# Minibinder substitutions against a Knr4/Smi1-like protein

The target was the Knr4/Smi1-like domain-containing protein from *Sphingobium yanoikuyae*.

Target sequence: MADLSRIKALELAIGLPFPKSYRQFLEEHKWVSHRPEWIVRANPDRWGVHGLFELDGGASYAQSDEAYRLVFDVIPNAFCPIGEDASGNLYLIDCRTEAGPIFWWDHERSAFSDGLESVSETFSKFLEDIAPE

Starting minibinder: SEEEEAEYRQIVIDAIKRKLARLKAKGKDTVRVRIESFLLERAENGDPDAMESLENILYRFRKKAREAGLDDFDDLDD

Here is the predicted structure of the unmutated complex.
């Protein structure tokens, strides 16, 4: 379960509050890891989901604020990492709207825009679309 | 066996370390270096998801090398 002070600190660093659905997810869920990797139903051959990040300050699992520090200077303003696939690629949420559109980003592309793909129009739809293969 | 699995994990970790050292020396792909260094730290701390990601990254890296006609890490560029 996410730490409220860490949520607020990350929102401050991003400059916007999280979409309500994502904030609620962080407050209600423990760290999520899928072995074997889950998929996004809309494109199961390309969009794997290894796990969704925590924000509880734990040392053993990936944290959204740690991931943000790695990439804040290359992702668009108001975007935040929320998860990963099994190859180190990132899922990003766009915090500029309450819908919270979700993108997948291939970290091996030299230009950010060349590796960015739109996955879901909302965070809620993203959660509905991930499933075991 | 458990001993064989641990040895394999160390081989993968060492290969990723060599890849990252070469990328750092060239000063290229700094975001890729940051992300893969993060995975490496997680794997060394016992995160099995990070370990699997490193294995997949190494597999893809070596596949690109074979397709380019290269035989080892020493010949690969980013």
């Amino acid at each position: 379960m996410a730490d409220l002070s860490r949520i607020k600190a990350l929102e401050l660093a991003i400059g916007l509050p999280f979409p309500k659905s994502y904030r609620q997810f962080l407050e209600e869920h423990k760290w999520v890891s899928h072995r074997p990797e889950w998929i996004v139903r809309a494109n199961p051959d390309r969009w794997g989901v290894h796990g969704l990040f925590e924000l509880d300050g734990g040392a053993s699992y990936a944290q959204s604020d740690e991931a943000y520090r790695l990439v804040f200077d290359v992702i668009p303003n108001a975007f935040c990492p929320i998860g990963e696939d099994a190859s180190g690629n990132l899922y990003l949420i766009d915090c500029r709207t309450e819908a919270g559109p979700i993108f997948w980003w291939d970290h091996e592309r030299s230009a950010f825009s060349d590796g960015l793909e739109s996955v879901s129009e909302t965070f809620s739809k993203f959660l509905e679309d991930i499933a075991p293969e | 066996s458990e001993e064989e699995e641990a040895e394999y994990r160390q081989i993968v970790i060492d290969a990723i370390k060599r890849k990252l050292a070469r990328l750092k020396a060239k000063g290229k792909d700094t975001v890729r270096v940051r992300i893969e260094s993060f995975l490496l730290e997680r794997a060394e701390n016992g995160d099995p998801d990070a370990m699997e990601s490193l294995e997949n990254i190494l597999y893809r890296f070596r596949k690109k090398a074979r397709e380019a006609g290269l035989d080892d890490f020493d010949d690969l560029d980013d």

All structures and binding effects described here were predicted by computation, and none was measured in an experiment.

## Binder helices 2 and 3 against the target's loops and strands

Trial 1 introduced Leu39→Met, and predicted affinity for the target worsened. In the starting design, Leu39 on binder helix 2 only grazed the target's Glu84 and Gly88. With methionine there, the binder could not be placed reliably. Such light contacts did not explain the loss, and the starting design remained the parent, the best design so far.

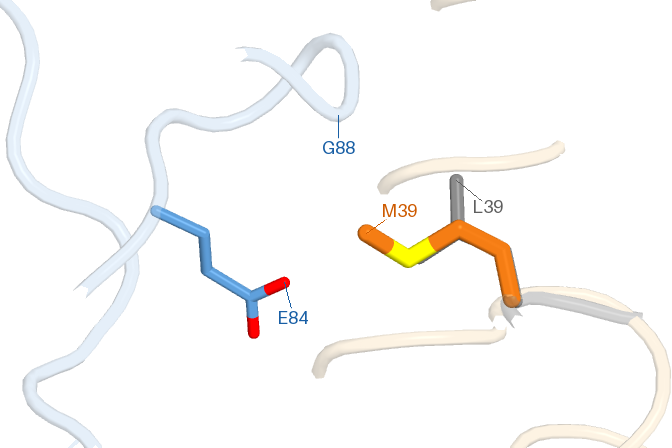
Leu39→Met near target Glu84 and Gly88, with the old side chain in gray, the new one in orange and target residues in blue. Here and below, any dashes link polar atoms that lie close in one sampled model; the text counts only contacts that most of the models share.

Trial 2 was Phe38→Leu + Asp49→Phe, and the computed call was worse. Binder Phe38 on helix 2 had rested against target Glu66 and Leu70. Binder Asp49 on helix 3 had formed a hydrogen bond to target Ser33 and a salt bridge to Arg35 while touching His50. No dependable pose emerged. An aromatic ring probably suited that polar site poorly, although either substitution could have been responsible.

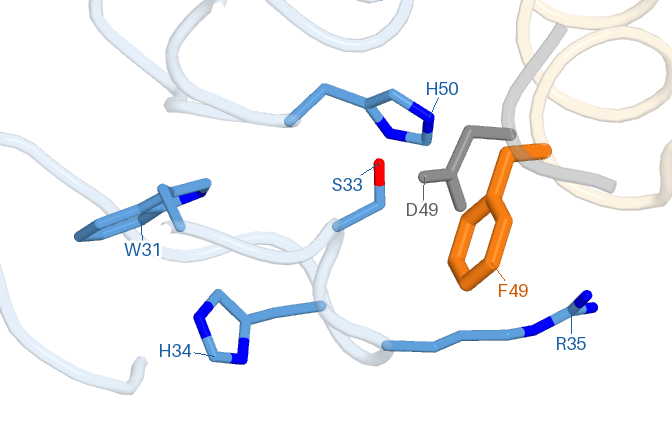
Asp49→Phe among target Trp31, Ser33, Arg35 and His50.

For trial 3, Glu36→Tyr + Ile57→Leu, the predicted verdict was destabilizing for binding. On helix 2, Tyr36 hydrogen-bonded to target Glu108 instead of His107. On helix 3, Leu57 also lay against Glu108, whereas isoleucine had touched target Ser87 and His107. Binder Ile35 lost its packing with target Val71 and Trp105, suggesting that the gains around Glu108 came at the cost of hydrophobic contact.

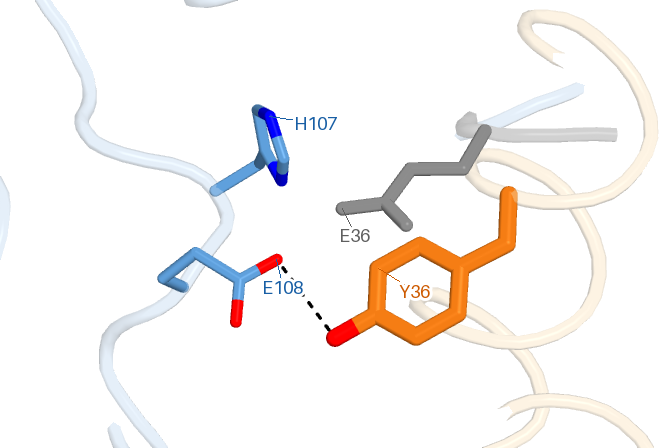
Glu36→Tyr beside target His107 and Glu108.

Trial 4 introduced Glu36→Gln + Glu52→Tyr, and predicted affinity improved. Gln36 kept the hydrogen bond to target His107 while removing a negative charge from beside target Glu108. On helix 3, Glu52 had made a salt bridge to target Arg35 and a hydrogen bond to His50. Tyrosine instead packed against the target's Arg35, His50 and Ala86 and hydrogen-bonded to the backbone of Glu37. Reduced repulsion and broader packing could both have helped, but their shares were not separated. This design became the parent.

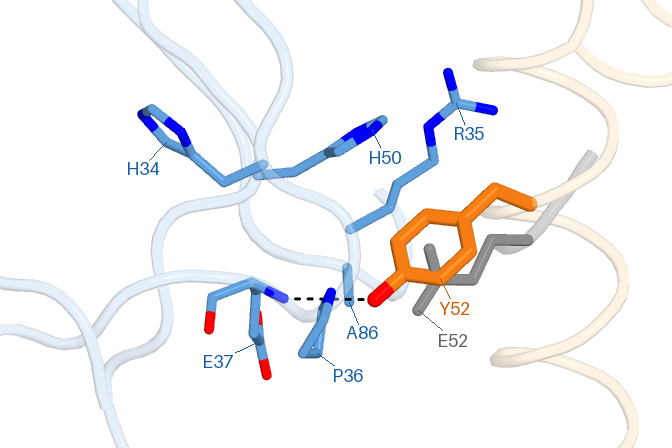
Glu52→Tyr with target Arg35, Glu37, His50 and Ala86.

Trial 5 was Gln36→Ile + Asp78→Glu, and the computed call was worse. Isoleucine could not supply the side-chain hydrogen bond to target His107 and found no lasting partner, while neighboring binder Ile35 lost target Val71. At the binder's C terminus, Asp78 had only brushed target Glu108, and glutamate made no persistent contact. Position 36 therefore seemed the likelier cause.

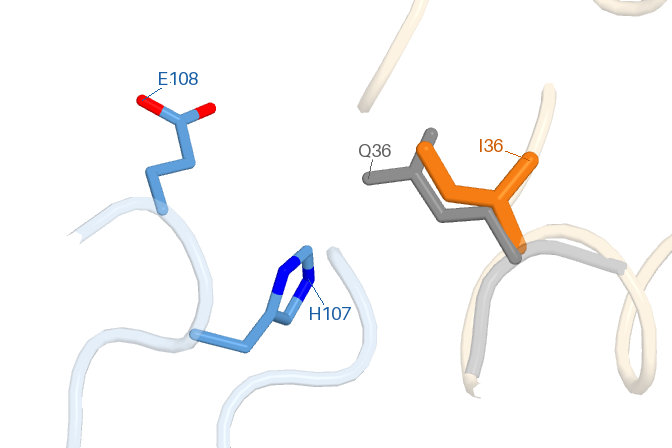
Gln36→Ile near target His107 and Glu108.

## The surface around target Arg35 and His50

For trial 6, Tyr52→Met + Phe61→Gln, the predicted verdict was destabilizing. Met52 still lay against target Arg35, His50 and Ala86, but the bond to the Glu37 backbone disappeared. Farther along helix 3, Gln61 gained a hydrogen bond to target Glu108 where phenylalanine had had no regular partner. That gain apparently failed to offset the other effects of the pair.

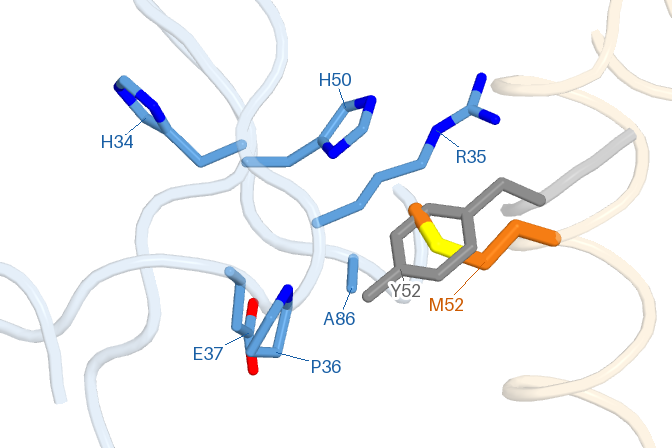
Tyr52→Met among target Arg35, Glu37, His50 and Ala86.

Trial 7 introduced Tyr52→Ser, and predicted affinity worsened sharply. The short serine side chain scarcely reached target Arg35 and Ala86, and both the His50 packing and the Glu37 backbone bond were gone. A salt bridge between binder Arg42 and target Glu84 returned without rescuing the design. This single substitution suggested that the site needed tyrosine's bulk and reach, which a hydroxyl alone could not replace.

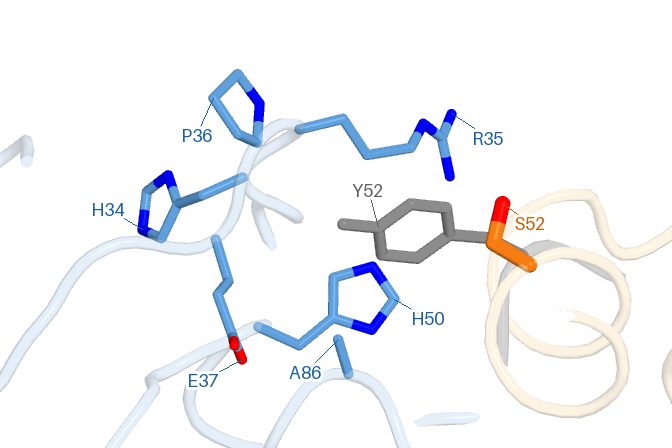
Tyr52→Ser with target Arg35, Glu37, His50 and Ala86.

Trial 8 was Arg34→Gln + Asp49→Leu, and the computed call was far worse. On helix 2, Arg34 had formed a salt bridge with target Asp73 and a hydrogen bond to the Leu70 backbone; glutamine merely skimmed Leu70. Leu49 packed against target Ser33, His34 and His50, but gave up aspartate's hydrogen bonds to Trp31 and Ser33 and its salt bridge to Arg35. Charge pairing was lost on both helices, so the cost could not be assigned to either alone.

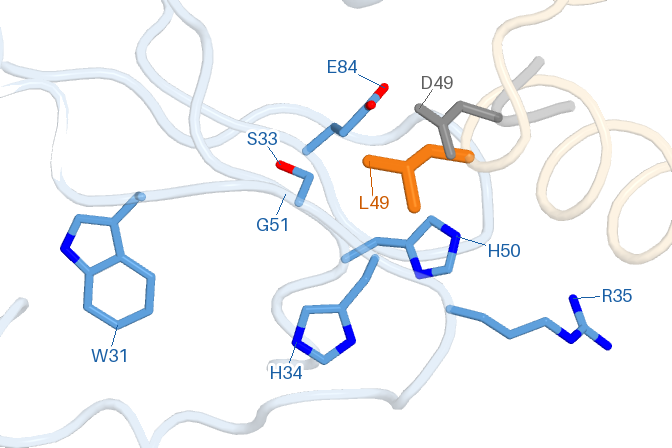
Asp49→Leu beside target Trp31, Ser33, His34, Arg35 and His50.

## The target's Leu70 helix and the Ala86 and His107 loops

For trial 9, Arg34→Ile, the predicted verdict was strongly destabilizing. Isoleucine settled against target Leu70, but its hydrocarbon side chain could neither bond to that residue's backbone nor pair with target Asp73. Binder Tyr52 also lost its bond to the target's Glu37 backbone. Nonpolar contact appeared to be a poor exchange for arginine's polar interactions.

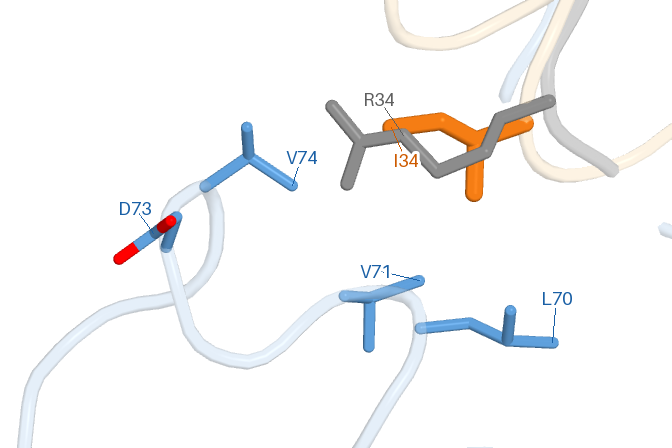
Arg34→Ile near target Leu70, Val71, Asp73 and Val74.

Trial 10 introduced Ile35→Val + Gln36→Val, and predicted affinity fell steeply. In the parent, Ile35 had lain against target Val71 and His107, and Gln36 had hydrogen-bonded to His107. The variant gave no trustworthy binding arrangement. Valine is shorter than isoleucine, lacks glutamine's amide and is a relatively poor helix former, so lost packing, lost hydrogen bonding and a less stable helix 2 were all possible causes.

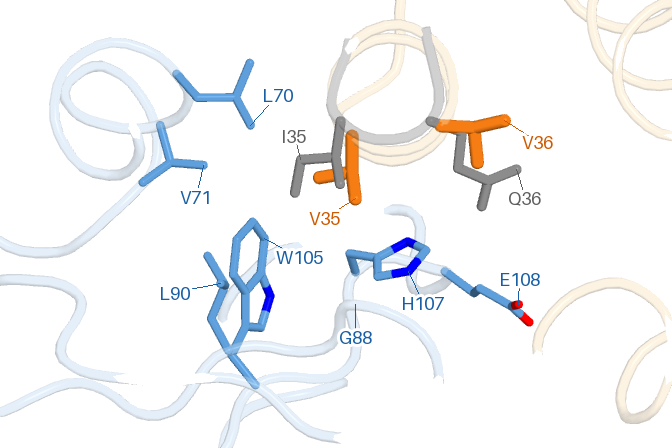
Ile35→Val + Gln36→Val with target Leu70, Val71, Trp105, His107 and Glu108.

Trial 11 was Asn56→Leu, and the computed call was far worse. Asn56 on helix 3 had sat against target Ala86, and in the starting design it had hydrogen-bonded to that residue's backbone. The leucine variant's placement was too uncertain to reveal new contacts. A bulkier nonpolar group may have fitted badly against the polar backbone of the target loop.

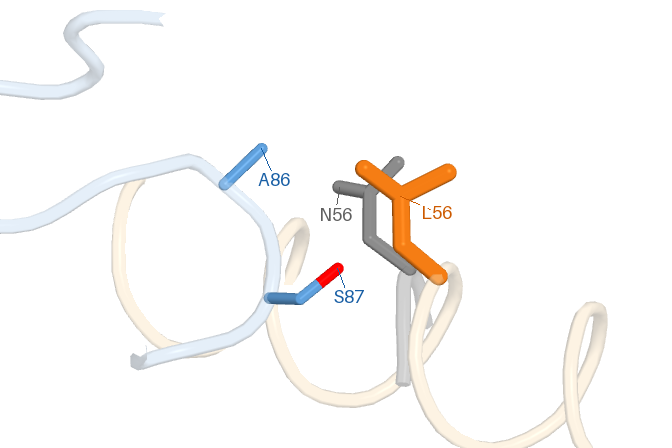
Asn56→Leu beside target Ala86 and Ser87.

For trial 12, Arg34→Met, the predicted verdict was destabilizing. Like isoleucine, methionine touched target Leu70 without the backbone bond or the Asp73 salt bridge. Binder Ile35 also lost target Val71, and binder Tyr52 lost its bond to target Glu37. The penalty was smaller than with isoleucine, perhaps because a flexible, unbranched chain better resembled the stem of arginine.

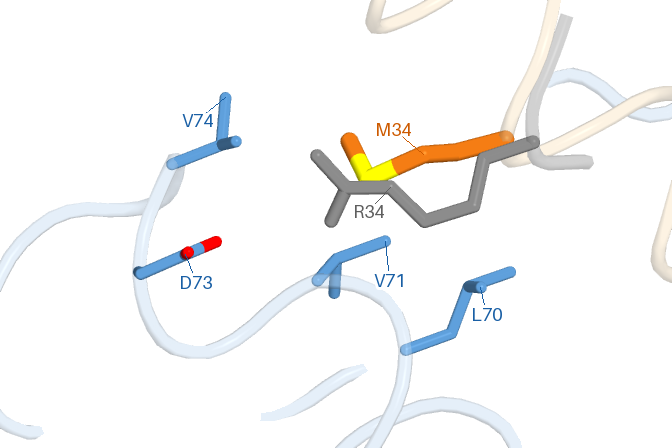
Arg34→Met near target Leu70, Val71, Asp73 and Val74.

Trial 13 introduced Phe38→Leu on its own, and predicted affinity worsened. Leucine kept the partners that phenylalanine had in this parent, target Tyr61 and Leu70, although binder Ile35 again lost target Val71. The aromatic ring probably covered this surface more fully. The result also suggested that Phe38→Leu could have contributed to the loss in trial 2.

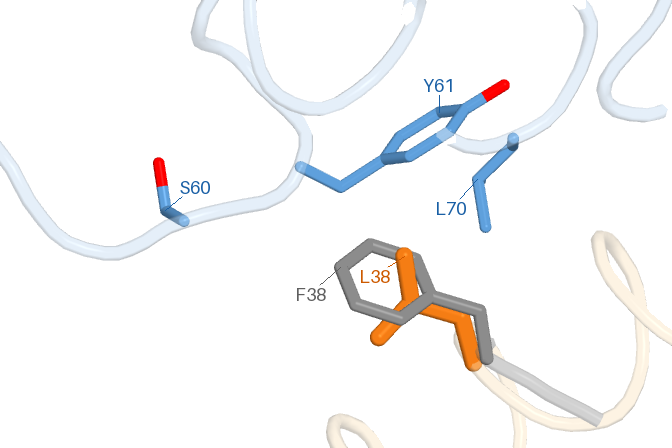
Phe38→Leu with target Ser60, Tyr61 and Leu70.

Trial 14 was Ile57→Leu + Phe61→Leu, and the computed call was far worse. As in trial 3, leucine at position 57 traded target Ser87 for Glu108. Leu61 made only glancing contact with Glu108, and binder Asp78 came near that same negative charge. Altered side-chain shape and added repulsion were plausible causes, but neither substitution was tested alone.

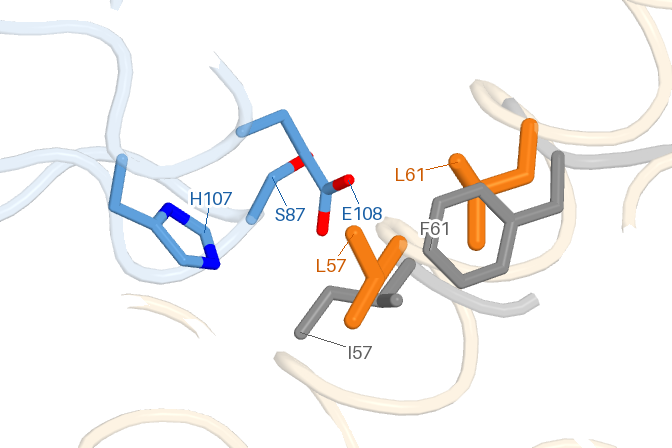
Ile57→Leu + Phe61→Leu beside target Ser87, His107 and Glu108.

For trial 15, Arg34→Ile + Ser53→Met, the predicted verdict was strongly destabilizing. Ser53 on helix 3 had lightly touched target His50, Glu84, Ala86 and Ser87, and the variant could not be positioned with confidence. Methionine might have crowded this spot. However, Arg34→Ile alone had already removed the bonds to target Leu70 and Asp73 at a large cost, so the effect of Met53 remained unknown.

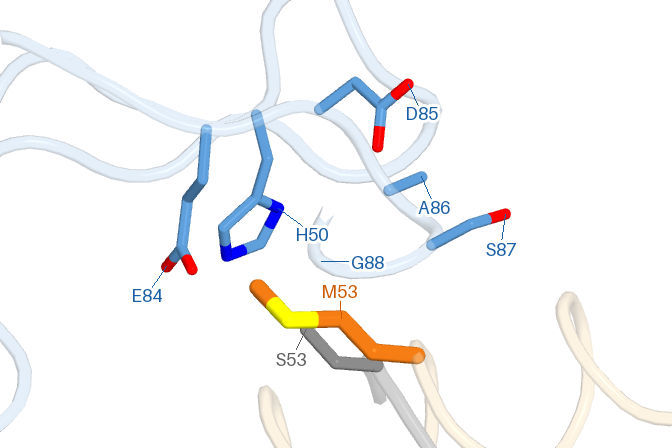
Ser53→Met among target His50, Glu84, Ala86 and Ser87.

## Around target Tyr61, Glu108 and Glu84

Trial 16 introduced Arg42→Met + Arg60→Ser, and predicted affinity worsened greatly. Arg42 on helix 2 had leaned on target Tyr61, which methionine hardly reached. Arg60 on helix 3 had hydrogen-bonded to target Ser87, whereas Ser60 bonded to the target's Glu37 backbone in a shifted pose. Binder Val31 left target Val74, and binder Ile35 and Gln36 lost their contacts with target His107. One or both arginines may have helped to orient the binder.

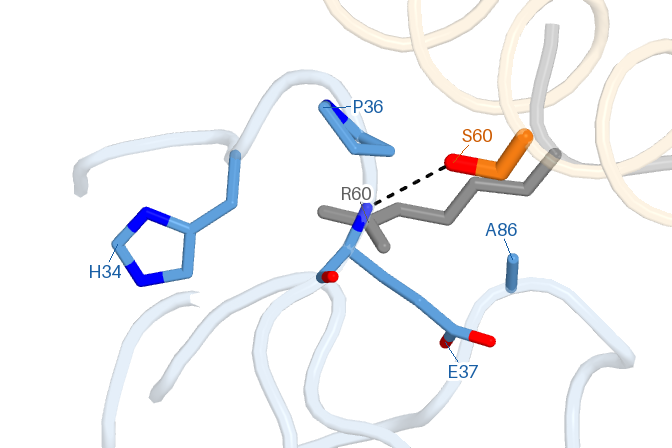
Arg60→Ser near target His34, Pro36, Glu37 and Ala86, with the old binder laid onto the new pose.

Trial 17 was Arg32→Gln, and the computed call was far better. Arg32 on helix 2 had touched target Glu108 and formed a salt bridge with it. Glutamine gave up that bridge and lay against both His107 and Glu108. Packing also spread elsewhere: binder Ile35 reached target Leu70, binder Pro48 met target Arg35, and binder Tyr52 added target Pro36. The local contacts alone did not explain so large a gain, but the smaller, neutral side chain may have let both helices seat more closely. This design became the parent.

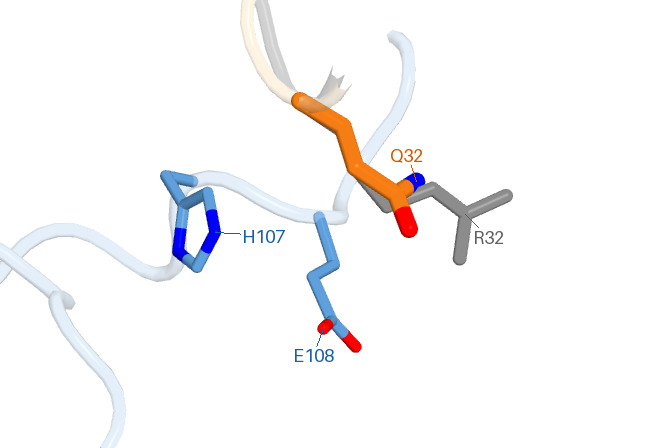
Arg32→Gln beside target His107 and Glu108.

For trial 18, Pro48→Glu + Ser53→Lys, the predicted verdict was destabilizing. At the start of helix 3, Pro48 had packed against target Arg35 and hydrogen-bonded to it through the binder backbone. Glutamate only brushed that arginine despite its opposite charge. Lys53 gained a salt bridge to target Glu84 but dropped serine's bond to the Ala86 backbone. Binder Ile35 also lost target Leu70 and Val71, and binder Asn45 lost its bond to target Tyr61. The new charge pair apparently did not cover these losses, and the parent was kept.

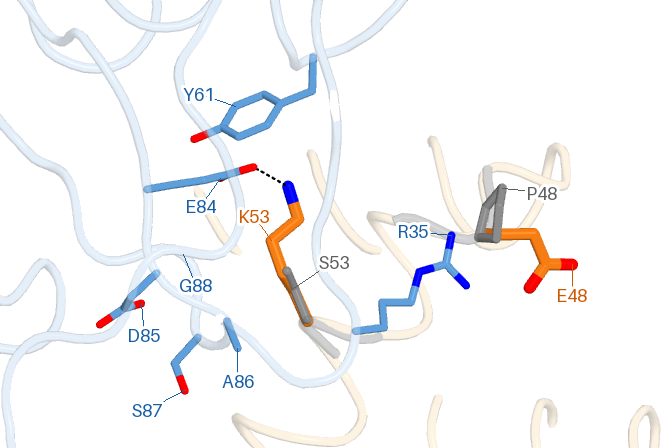
Pro48→Glu + Ser53→Lys with target Arg35, Tyr61, Glu84 and Ala86.

## The whole interface

The best design came from trial 17 and carried Arg32→Gln + Glu36→Gln + Glu52→Tyr. It was predicted to bind far better than the starting design, and its interface was modelled with confidence.

Final minibinder: SEEEEAEYRQIVIDAIKRKLARLKAKGKDTVQVRIQSFLLERAENGDPDAMYSLENILYRFRKKAREAGLDDFDDLDD

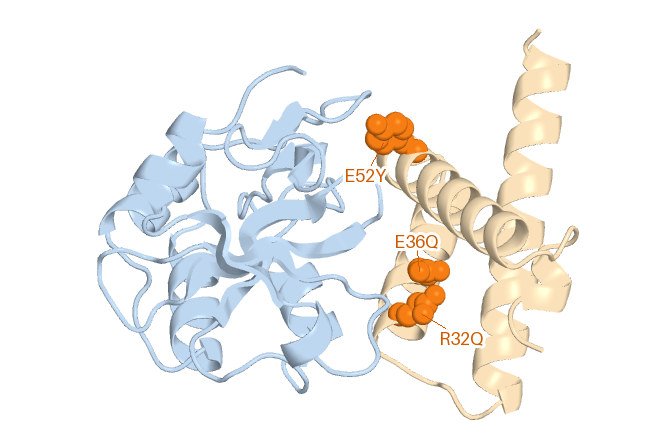
The final complex, with the target in pale blue, the binder in pale orange and the side chains that differ from the start as orange spheres.

On binder helix 2, the predictions favored a hydrophobic face with polar residues alongside it. Val31, Ile35 and the aromatic Phe38 together covered the target's Tyr61, Leu70, Val71, Val74 and Trp105. Position 34 did best as arginine, which reached both target Asp73 and the Leu70 backbone. Facing target His107 and Glu108, neutral glutamines were favored at positions 32 and 36, though only the benefit of Gln32 was isolated.

On binder helix 3, the predictions favored tyrosine at position 52, combining broad packing with a hydrogen bond to the target's Glu37 backbone, and a compact polar asparagine at position 56 beside target Ala86. The best design also retained Asp49 opposite target Arg35, a small Ser53 by target Ala86, Arg42 against target Tyr61, and Ile57 and Arg60 against target Ser87. Support for these came only from paired substitutions.

The predictions disfavored nonpolar replacements for hydrogen-bonding side chains and smaller replacements for the aromatic rings at binder positions 38 and 52. Salt bridges were best judged individually: designs that lost the one to target Asp73 all fared worse, whereas the largest predicted gain came with giving up the one to target Glu108 while packing broadened along both helices.